Researcher: The binder covers a mostly helical face of the target, where exposed aromatic rings sit among charged side chains. The target is a HEPN domain-containing protein from Pseudobdellovibrionaceae, possibly just one domain of it, and the design is a 94-residue minibinder.

The target sequence is MAKSKMVDLWLKKAGRDLRFSKAAMTLDEQFFDEIVFHCQQSVEKSIKAFLTFHKEPFGKTHDIGELLLSVAKIDPNLAQLLDSSKILSKYAVAIRYPDAQGLDIVIDGETANQSLTLADAVYVELSARIK

The starting binder is DDDDDDDEEIDGMSPSEIRADIEAYAKLVVKAFARADEDDDDDDDDDYEVYRARLDFEMRVRILQKGPSGALNLDILRDILSGFKDIVRELASQ

Predicted complex (target, then binder):
């Protein structure tokens, strides 16, 4: 089935976020917040590509958990497979609100590397299913 | 006849053309942020989209500032320009 221009755009943007994050990881450890945030962006866009491909509506949201509820309407096993990516939305909140210190979240190089691995796996998985 | 894909257009640009466009689009992004700051809409989704764009912009600017021109490869410069164009487009659609 041919992909629409909108599906291609979501995948392209998700790929850009992922590729840029990988490049930034090689440059300087001071970009860990930015890398983790863009990993969340890549996952968000990868899921939106999948939902758009299946013509499943989704609201204005940046939360991976809410998007995965929509994925579950199409393929609940896939939603379960991707469930661990929800942590990236928690990291994105911690990065945006660093003074809201109710959580003991540390964004370091290990967090950034784990986030890259997770975002890459989601991108690859969803790209394979958009065919 | 649709607009060319940003990636395809950028892939055909010389390094000097990319750097010139980076400067031009950085100014457009700054103007877009100034316009967004004057909006008194308290919608949290709109605030998040502006925050997302600011973080993206700041990351790309800091990478440009830290890398001497020989340390930033052409692919990174292309991604920086592509990101600035996306920010301008996203904020213009608000």
């Amino acid at each position: 089935m041919a992909k629409s221009k909108m599906v291609d755009l979501w995948l392209k943007k998700a790929g850009r976020d992922l590729r840029f994050s990988k490049a930034a990881m090689t440059l300087d450890e001071q970009f860990f917040d930015e890398i983790v945030f863009h990993c969340q962006q890549s996952v968000e866009k990868s899921i939106k590509a999948f939902l758009t491909f299946h013509k499943e509506p989704f609201g204005k949201t940046h939360d991976i958990g809410e998007l995965l509820l929509s994925v579950a309407k199409i393929d609940p096993n896939l939603a379960q497979l991707l469930d661990s990516s929800k942590i990236l939305s928690k990291y994105a909140v911690a990065i945006r609100y660093p003074d809201a210190q109710g959580l003991d979240i540390v964004i370091d190089g290990e967090t950034a590397n784990q986030s890259l691995t997770l975002a890459d796996a989601v991108y690859v998985e969803l790209s394979a299913r958009i065919k | 006849d649709d607009d060319d894909d940003d990636d395809e257009e950028i892939d055909g640009m010389s390094p000097s053309e990319i750097r010139a466009d980076i400067e031009a689009y950085a100014k457009l992004v700054v103007k877009a942020f100034a316009r967004a700051d004057e909006d008194d809409d308290d919608d949290d989704d709109d605030d998040y989209e502006v925050y997302r764009a600011r973080l993206d912009f700041e990351m790309r600017v800091r990478i440009l500032q830290k890398g001497p021109s020989g340390a930033l490869n052409l692919d990174i410069l292309r991604d920086i320009l592509s990101g600035f164009k996306d920010i301008v487009r996203e904020l213009a659609s608000q």

Modeller: All structures and outcomes here are inferred by computation, not measured. The binder's third helix lies across target Phe20, Phe31, Phe37 and His38, while its fourth runs past target Arg16 and Arg19. Each trial makes substitutions in the current lead, initially the starting binder.

Researcher: Quick sanity check on serine 82 to leucine: predicted gain, loss, or wash?

Modeller: A large predicted gain, making this the current lead. The serine, in the fourth helix, packs against target Arg16 and hydrogen-bonds to it. Leucine keeps only the packing, and may better cover the arginine's hydrocarbon stem. The third helix also makes new contacts with target Phe37 and His38, so the benefit may not all be local.

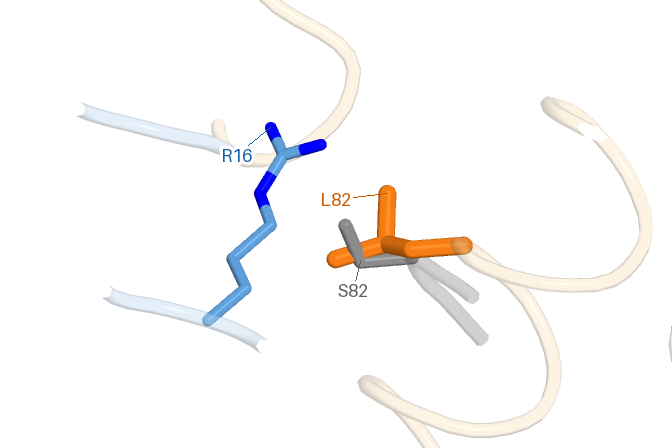
Serine 82 to leucine beside target Arg16, with the old side chain gray, the new one orange and target residues blue. In every panel, a dashed line is a polar contact in that particular model; only those that persist from model to model count as bonds in the text.

Researcher: What is the expected binding outcome of leucine 55 to valine?

Modeller: Probably diminished binding. From the third helix, leucine reaches both Phe37 and Arg96 of the target. Valine retains only Phe37, suggesting that it is too short for this spot.

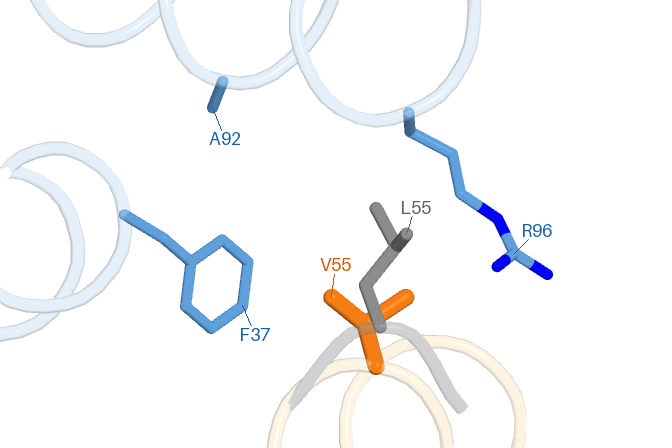
Leucine 55 to valine, with target Phe37, Ala92 and Arg96.

Researcher: If isoleucine 63 to arginine were the only difference from the current lead, would predicted binding remain the same?

Modeller: No, it would fall sharply. This third-helix isoleucine nestles against target Phe20, Phe31 and Glu34. With arginine, the binder cannot be placed reliably, so its contacts are unknown. A long, charged side chain presumably fits poorly between those rings.

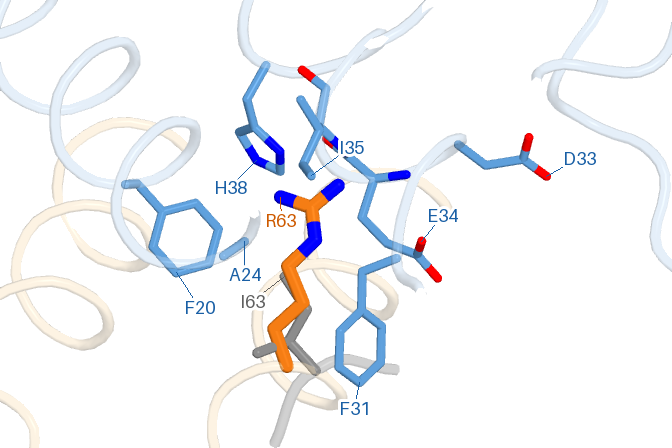
Isoleucine 63 to arginine, overlaid on the earlier pose, with target Phe20, Phe31 and Glu34.

Researcher: Aspartate 3 to tyrosine together with aspartate 56 to serine: gain, loss, or wash?

Modeller: A predicted loss. Near the binder's N-terminus, position 3 trades contact with target Lys5 for Leu9. In the third helix, Asp56 rests on target Phe37 and hydrogen-bonds to His38, whereas serine only grazes His38. The whole binder shifts too, and this trial cannot apportion the blame.

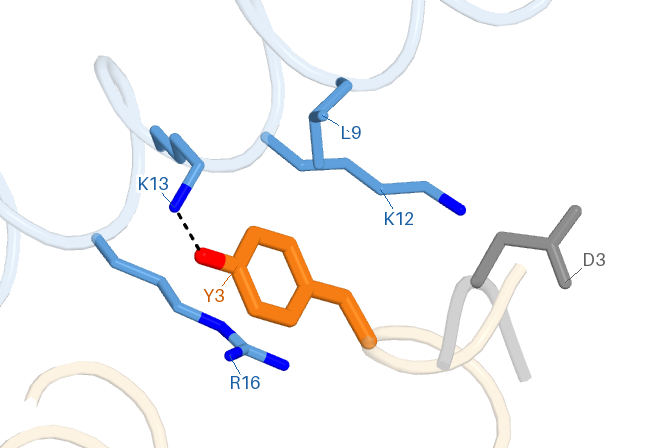
Aspartate 3 to tyrosine, with the old binder overlaid on the new pose, near target Leu9, Lys12 and Lys13.

Researcher: What is expected from isoleucine 63 to threonine?

Modeller: Probably weaker binding. Threonine still touches target Phe20 and Phe31 but loses Glu34, which binder Lys66 picks up. Its hydroxyl likely suits the aromatic patch less well than isoleucine's hydrocarbon does.

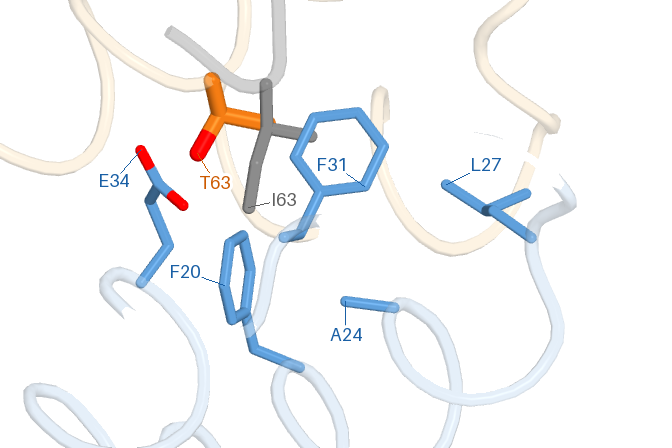
Isoleucine 63 to threonine, with target Phe20, Phe31 and Glu34.

Researcher: With leucine 55 to lysine as the only change, would predicted binding hold?

Modeller: No, it would decrease. Like valine, lysine keeps target Phe37 and loses Arg96. Length is evidently not enough, and its positive charge may be unwelcome beside the arginine. Both results point to leucine's combination of reach and nonpolar bulk.

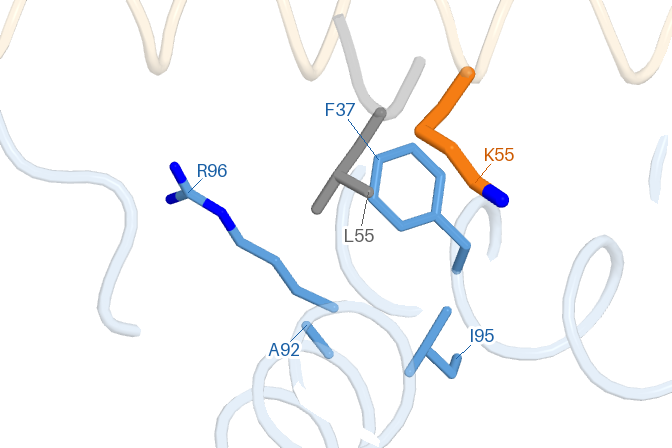
Lysine replacing leucine 55, with target Phe37, Ile95 and Arg96.

Researcher: Quick check on arginine 52 to phenylalanine plus glycine 67 to threonine: gain, loss, or wash?

Modeller: A predicted gain, and both enter the current lead. Arg52, in the third helix, hydrogen-bonds to target Gln40 and Gln41, forms a salt bridge with Glu44 and touches His62. Phenylalanine gives up the polar links and packs against Phe37 and His62. In the following loop, glycine only brushes target Glu29 and Phe31, while threonine settles against Leu27. Added nonpolar contact could explain the gain, but neither substitution can be credited alone.

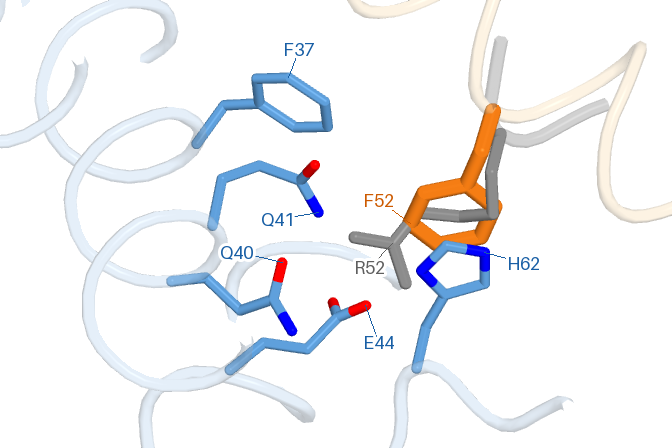
Arginine 52 to phenylalanine, with target Phe37, Gln40, Gln41, Glu44 and His62.

Researcher: What is the expected outcome of aspartate 3 to alanine?

Modeller: Probably unchanged binding, so the current lead stays. The aspartate now touches target Leu9 and forms a salt bridge with Lys13. Alanine makes only glancing contacts, so those interactions appear dispensable.

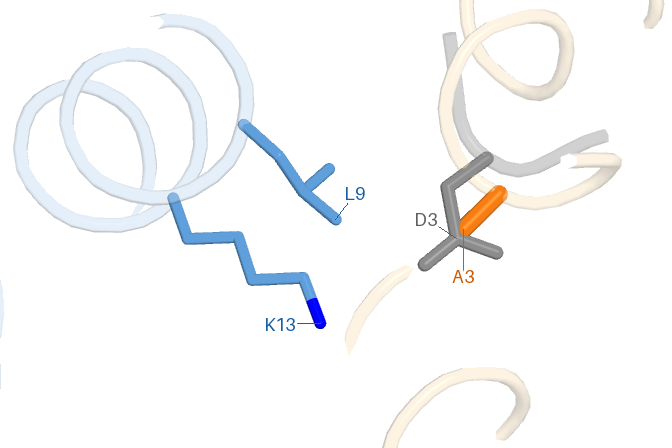
Aspartate 3 to alanine, with target Leu9 and Lys13.

Researcher: If methionine 59 to serine were the only difference, would predicted binding remain the same?

Modeller: No, it would increase, and this becomes the current lead. Methionine spreads from the third helix over target Glu34, Phe37, His38 and Ile95. Serine keeps Glu34 and His38 and adds a hydrogen bond to the histidine, while binder Asp56 loses its own bond to that ring. A small polar partner may suit His38 better than a bulky neighbour.

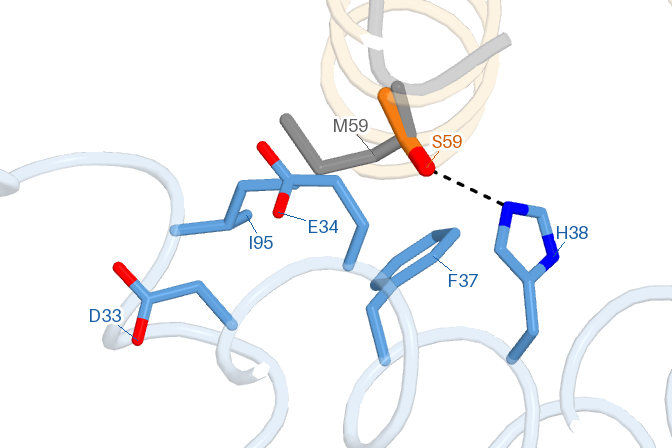
Methionine 59 to serine, with target Glu34, Phe37, His38 and Ile95.

Researcher: Arginine 60 to tyrosine: gain, loss, or wash?

Modeller: A predicted loss. The arginine next door lies against target Phe20 and forms a salt bridge with Asp17. Tyrosine keeps Phe20 and adds His38, but the extra ring contact apparently cannot replace the charge pair.

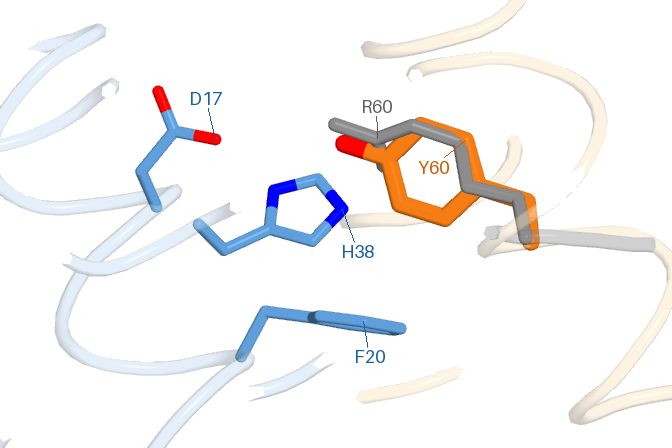
Arginine 60 to tyrosine, with target Asp17, Phe20 and His38.

Researcher: What is the expected binding outcome of glutamate 49 to glutamine?

Modeller: Probably no real change. Early in the third helix, glutamate packs against the target loop carrying Lys60 and His62, hydrogen-bonding to the histidine. Glutamine hardly reaches either, suggesting that this contact contributes little.

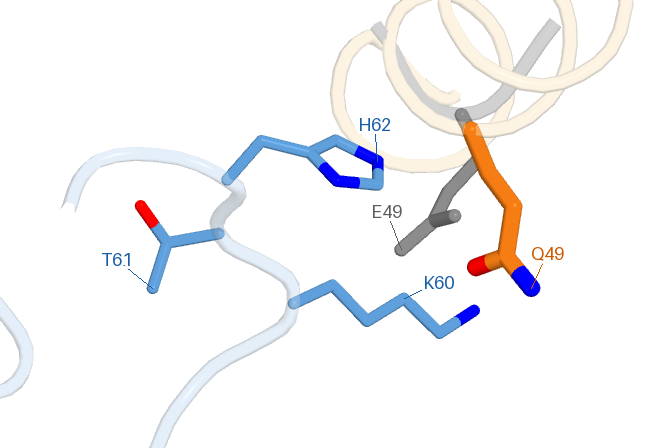
Glutamate 49 to glutamine, with target Lys60, Thr61 and His62.

Researcher: If aspartate 3 to tyrosine and aspartate 79 to leucine were the only differences, would predicted binding remain the same?

Modeller: No, it would drop steeply, with no trustworthy placement of the binder. In the current lead, Asp3 pairs with target Lys13, while Asp79, in the fourth helix, pairs with target Arg19 and rests on Phe20. Alanine's tolerance at position 3 makes position 79 the likelier cause, though tyrosine is much bulkier and could contribute.

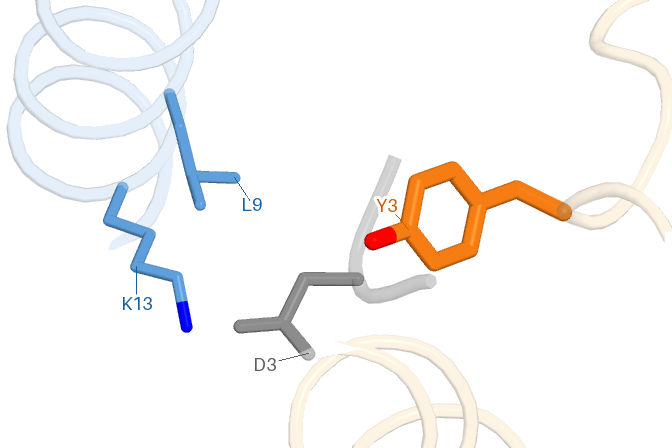
Aspartate 3 to tyrosine, overlaid on the earlier pose, with target Leu9 and Lys13.

Researcher: Quick check on aspartate 56 to serine by itself: gain, loss, or wash?

Modeller: A predicted loss. Both side chains touch target Phe37, and binder Tyr51 even gains a hydrogen bond to the backbone of target Arg96. The contacts do not explain the decline, but this substitution may have contributed to the earlier paired loss.

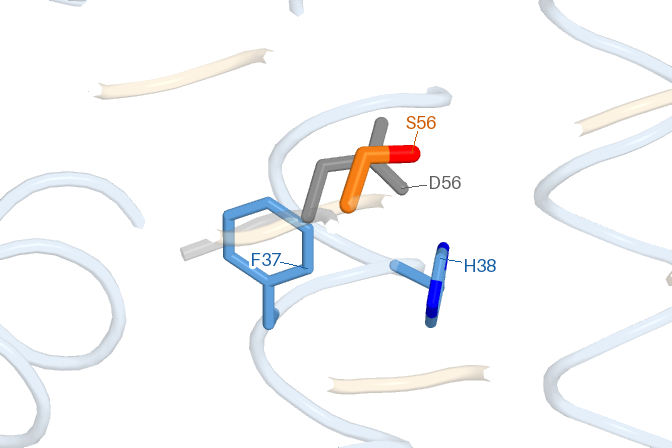
Aspartate 56 to serine, with target Phe37 and His38.

Researcher: What is expected from isoleucine 76 to threonine?

Modeller: Probably unchanged binding. This fourth-helix isoleucine covers target Ala23 and Leu27. Threonine touches Phe20 instead, and binder Leu72 takes over the Leu27 contact, which may compensate.

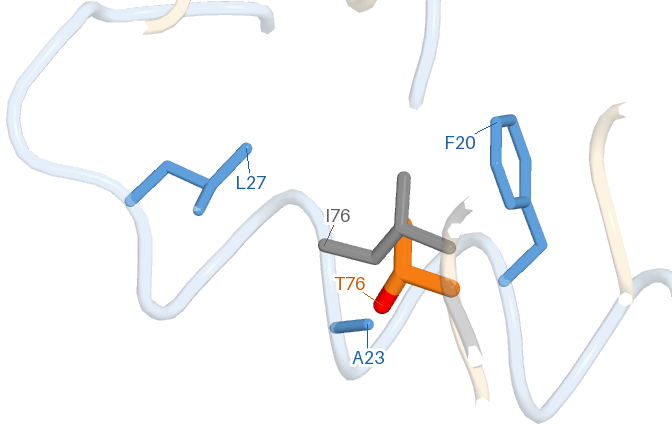
Isoleucine 76 to threonine, with target Phe20, Ala23 and Leu27.

Researcher: With aspartate 7 to serine alone, would predicted binding remain the same?

Modeller: Yes, roughly. The aspartate, in the first helix, forms salt bridges with target Lys12 and Arg16. Serine makes no lasting contact, and binder Asp3 lets go as well. The acidic N-terminus seems to supply little of the grip.

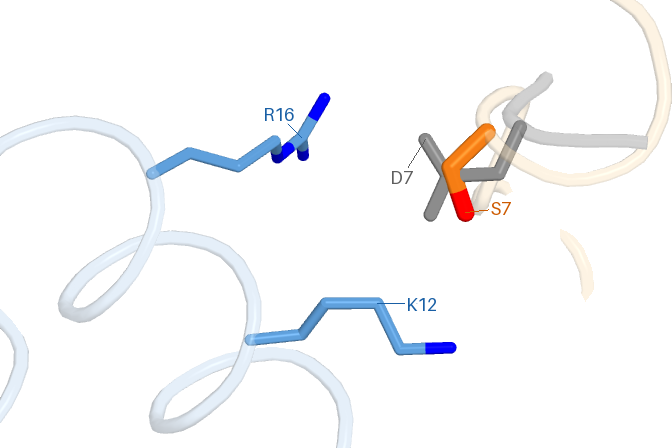
Aspartate 7 to serine, with target Lys12 and Arg16.

Researcher: Alanine 71 to lysine with aspartate 75 to glutamate: gain, loss, or wash?

Modeller: A predicted wash, so neither is kept. The loop alanine only skims target Leu27, and the fourth-helix aspartate has no stable partner. Lysine forms a salt bridge with target Asp28, and glutamate with target Arg19. Such peripheral pairs may barely repay the cost of displacing water.

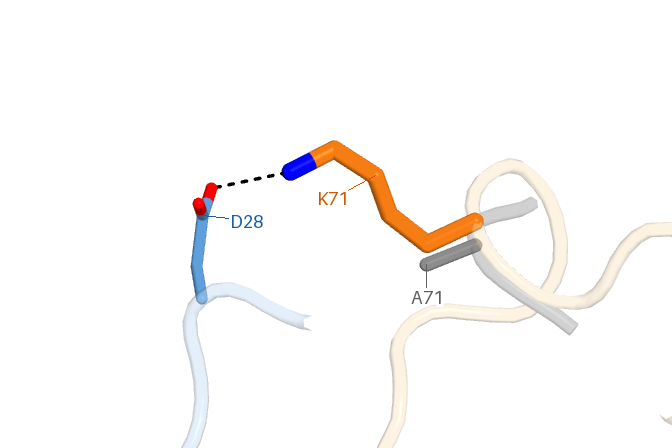
Alanine 71 to lysine, with target Asp28.

Researcher: What is the expected binding outcome of aspartate 79 to isoleucine?

Modeller: Probably greatly diminished binding, with no dependable pose. Isoleucine cannot reproduce the aspartate's salt bridge to target Arg19, beside Phe20. Since this substitution acts alone, it supports the suspicion about leucine here: the position appears to need its acid, despite the neighbouring ring.

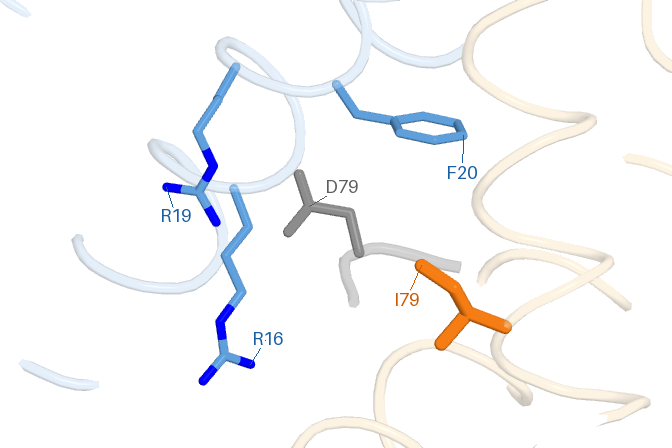
Aspartate 79 to isoleucine, overlaid on the earlier pose, with target Arg16, Arg19 and Phe20.

Researcher: If aspartate 86 to asparagine were the only difference, would predicted binding remain the same?

Modeller: Yes, about the same. Further along the fourth helix, this aspartate pairs with target Lys13 and Arg16. Asparagine still touches Lys13 and hydrogen-bonds to it, so a neutral polar group seems sufficient.

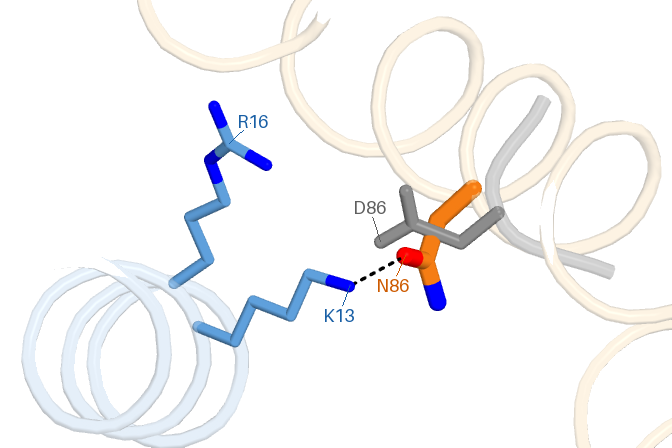
Aspartate 86 to asparagine, with target Lys13 and Arg16.

Researcher: Quick check on isoleucine 63 to valine with glutamine 94 to isoleucine: gain, loss, or wash?

Modeller: A predicted wash. Valine preserves the contacts with target Phe20, Phe31 and Glu34. At the binder's C-terminus, glutamine only grazes target Lys60, and isoleucine has no persistent partner. Valine resembles threonine in shape, so its apparent tolerance suggests that nonpolar character matters at position 63, although it comes paired here.

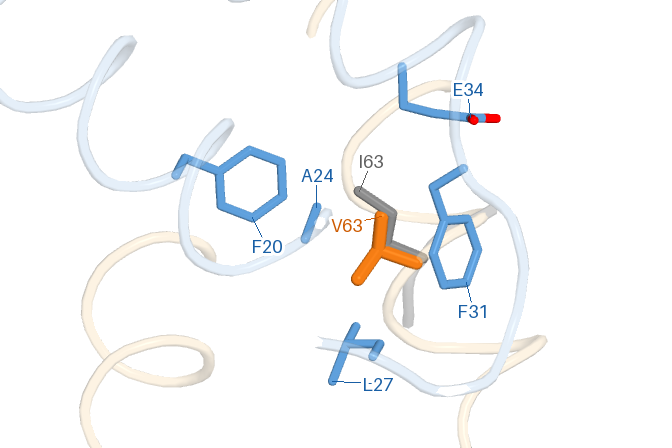
Isoleucine 63 to valine, with target Phe20, Phe31 and Glu34.

Researcher: Which design comes out best overall?

Modeller: The one combining serine 82 to leucine, arginine 52 to phenylalanine, glycine 67 to threonine and methionine 59 to serine. It is predicted to bind far better than the start, with a confidently modelled interface.

Its sequence is DDDDDDDEEIDGMSPSEIRADIEAYAKLVVKAFARADEDDDDDDDDDYEVYFARLDFESRVRILQKTPSGALNLDILRDILLGFKDIVRELASQ

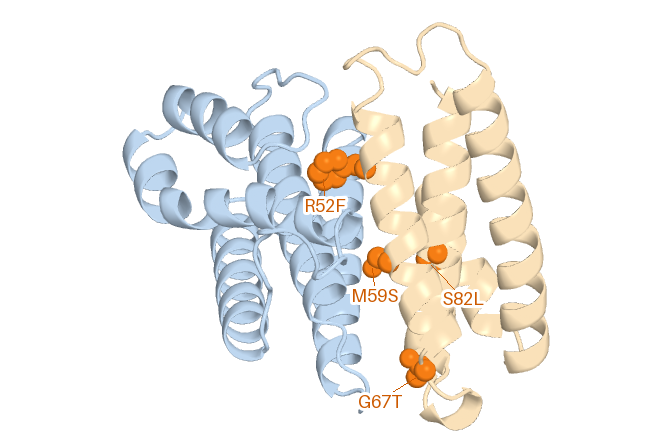
The final complex, with the target pale blue, the binder pale orange and side chains that differ from the start as orange spheres.

Researcher: What does this target want from a binder?

Modeller: The predictions favor nonpolar packing supported by a few particular polar contacts. They favor isoleucine, or probably valine, at binder position 63 against target Phe20 and Phe31; leucine at 55 spanning target Phe37 and Arg96; and leucine at 82 along target Arg16. Binder Phe52 and Thr67 are favored as a pair.

Among the binder's polar residues, they favor Asp79 facing target Arg19, Arg60 facing target Asp17, and the small Ser59 beside target His38, with Asp56 retained. Binder positions 7, 49, 76 and 86 tolerate the substitutions tried, as does position 3 with alanine, and extra salt bridges at the rim bring no evident benefit. The predictions argue against shortening or charging position 55 and replacing the arginine at 60 with tyrosine. Above all, they argue against arginine at 63 and a hydrophobic side chain in place of the acid at 79.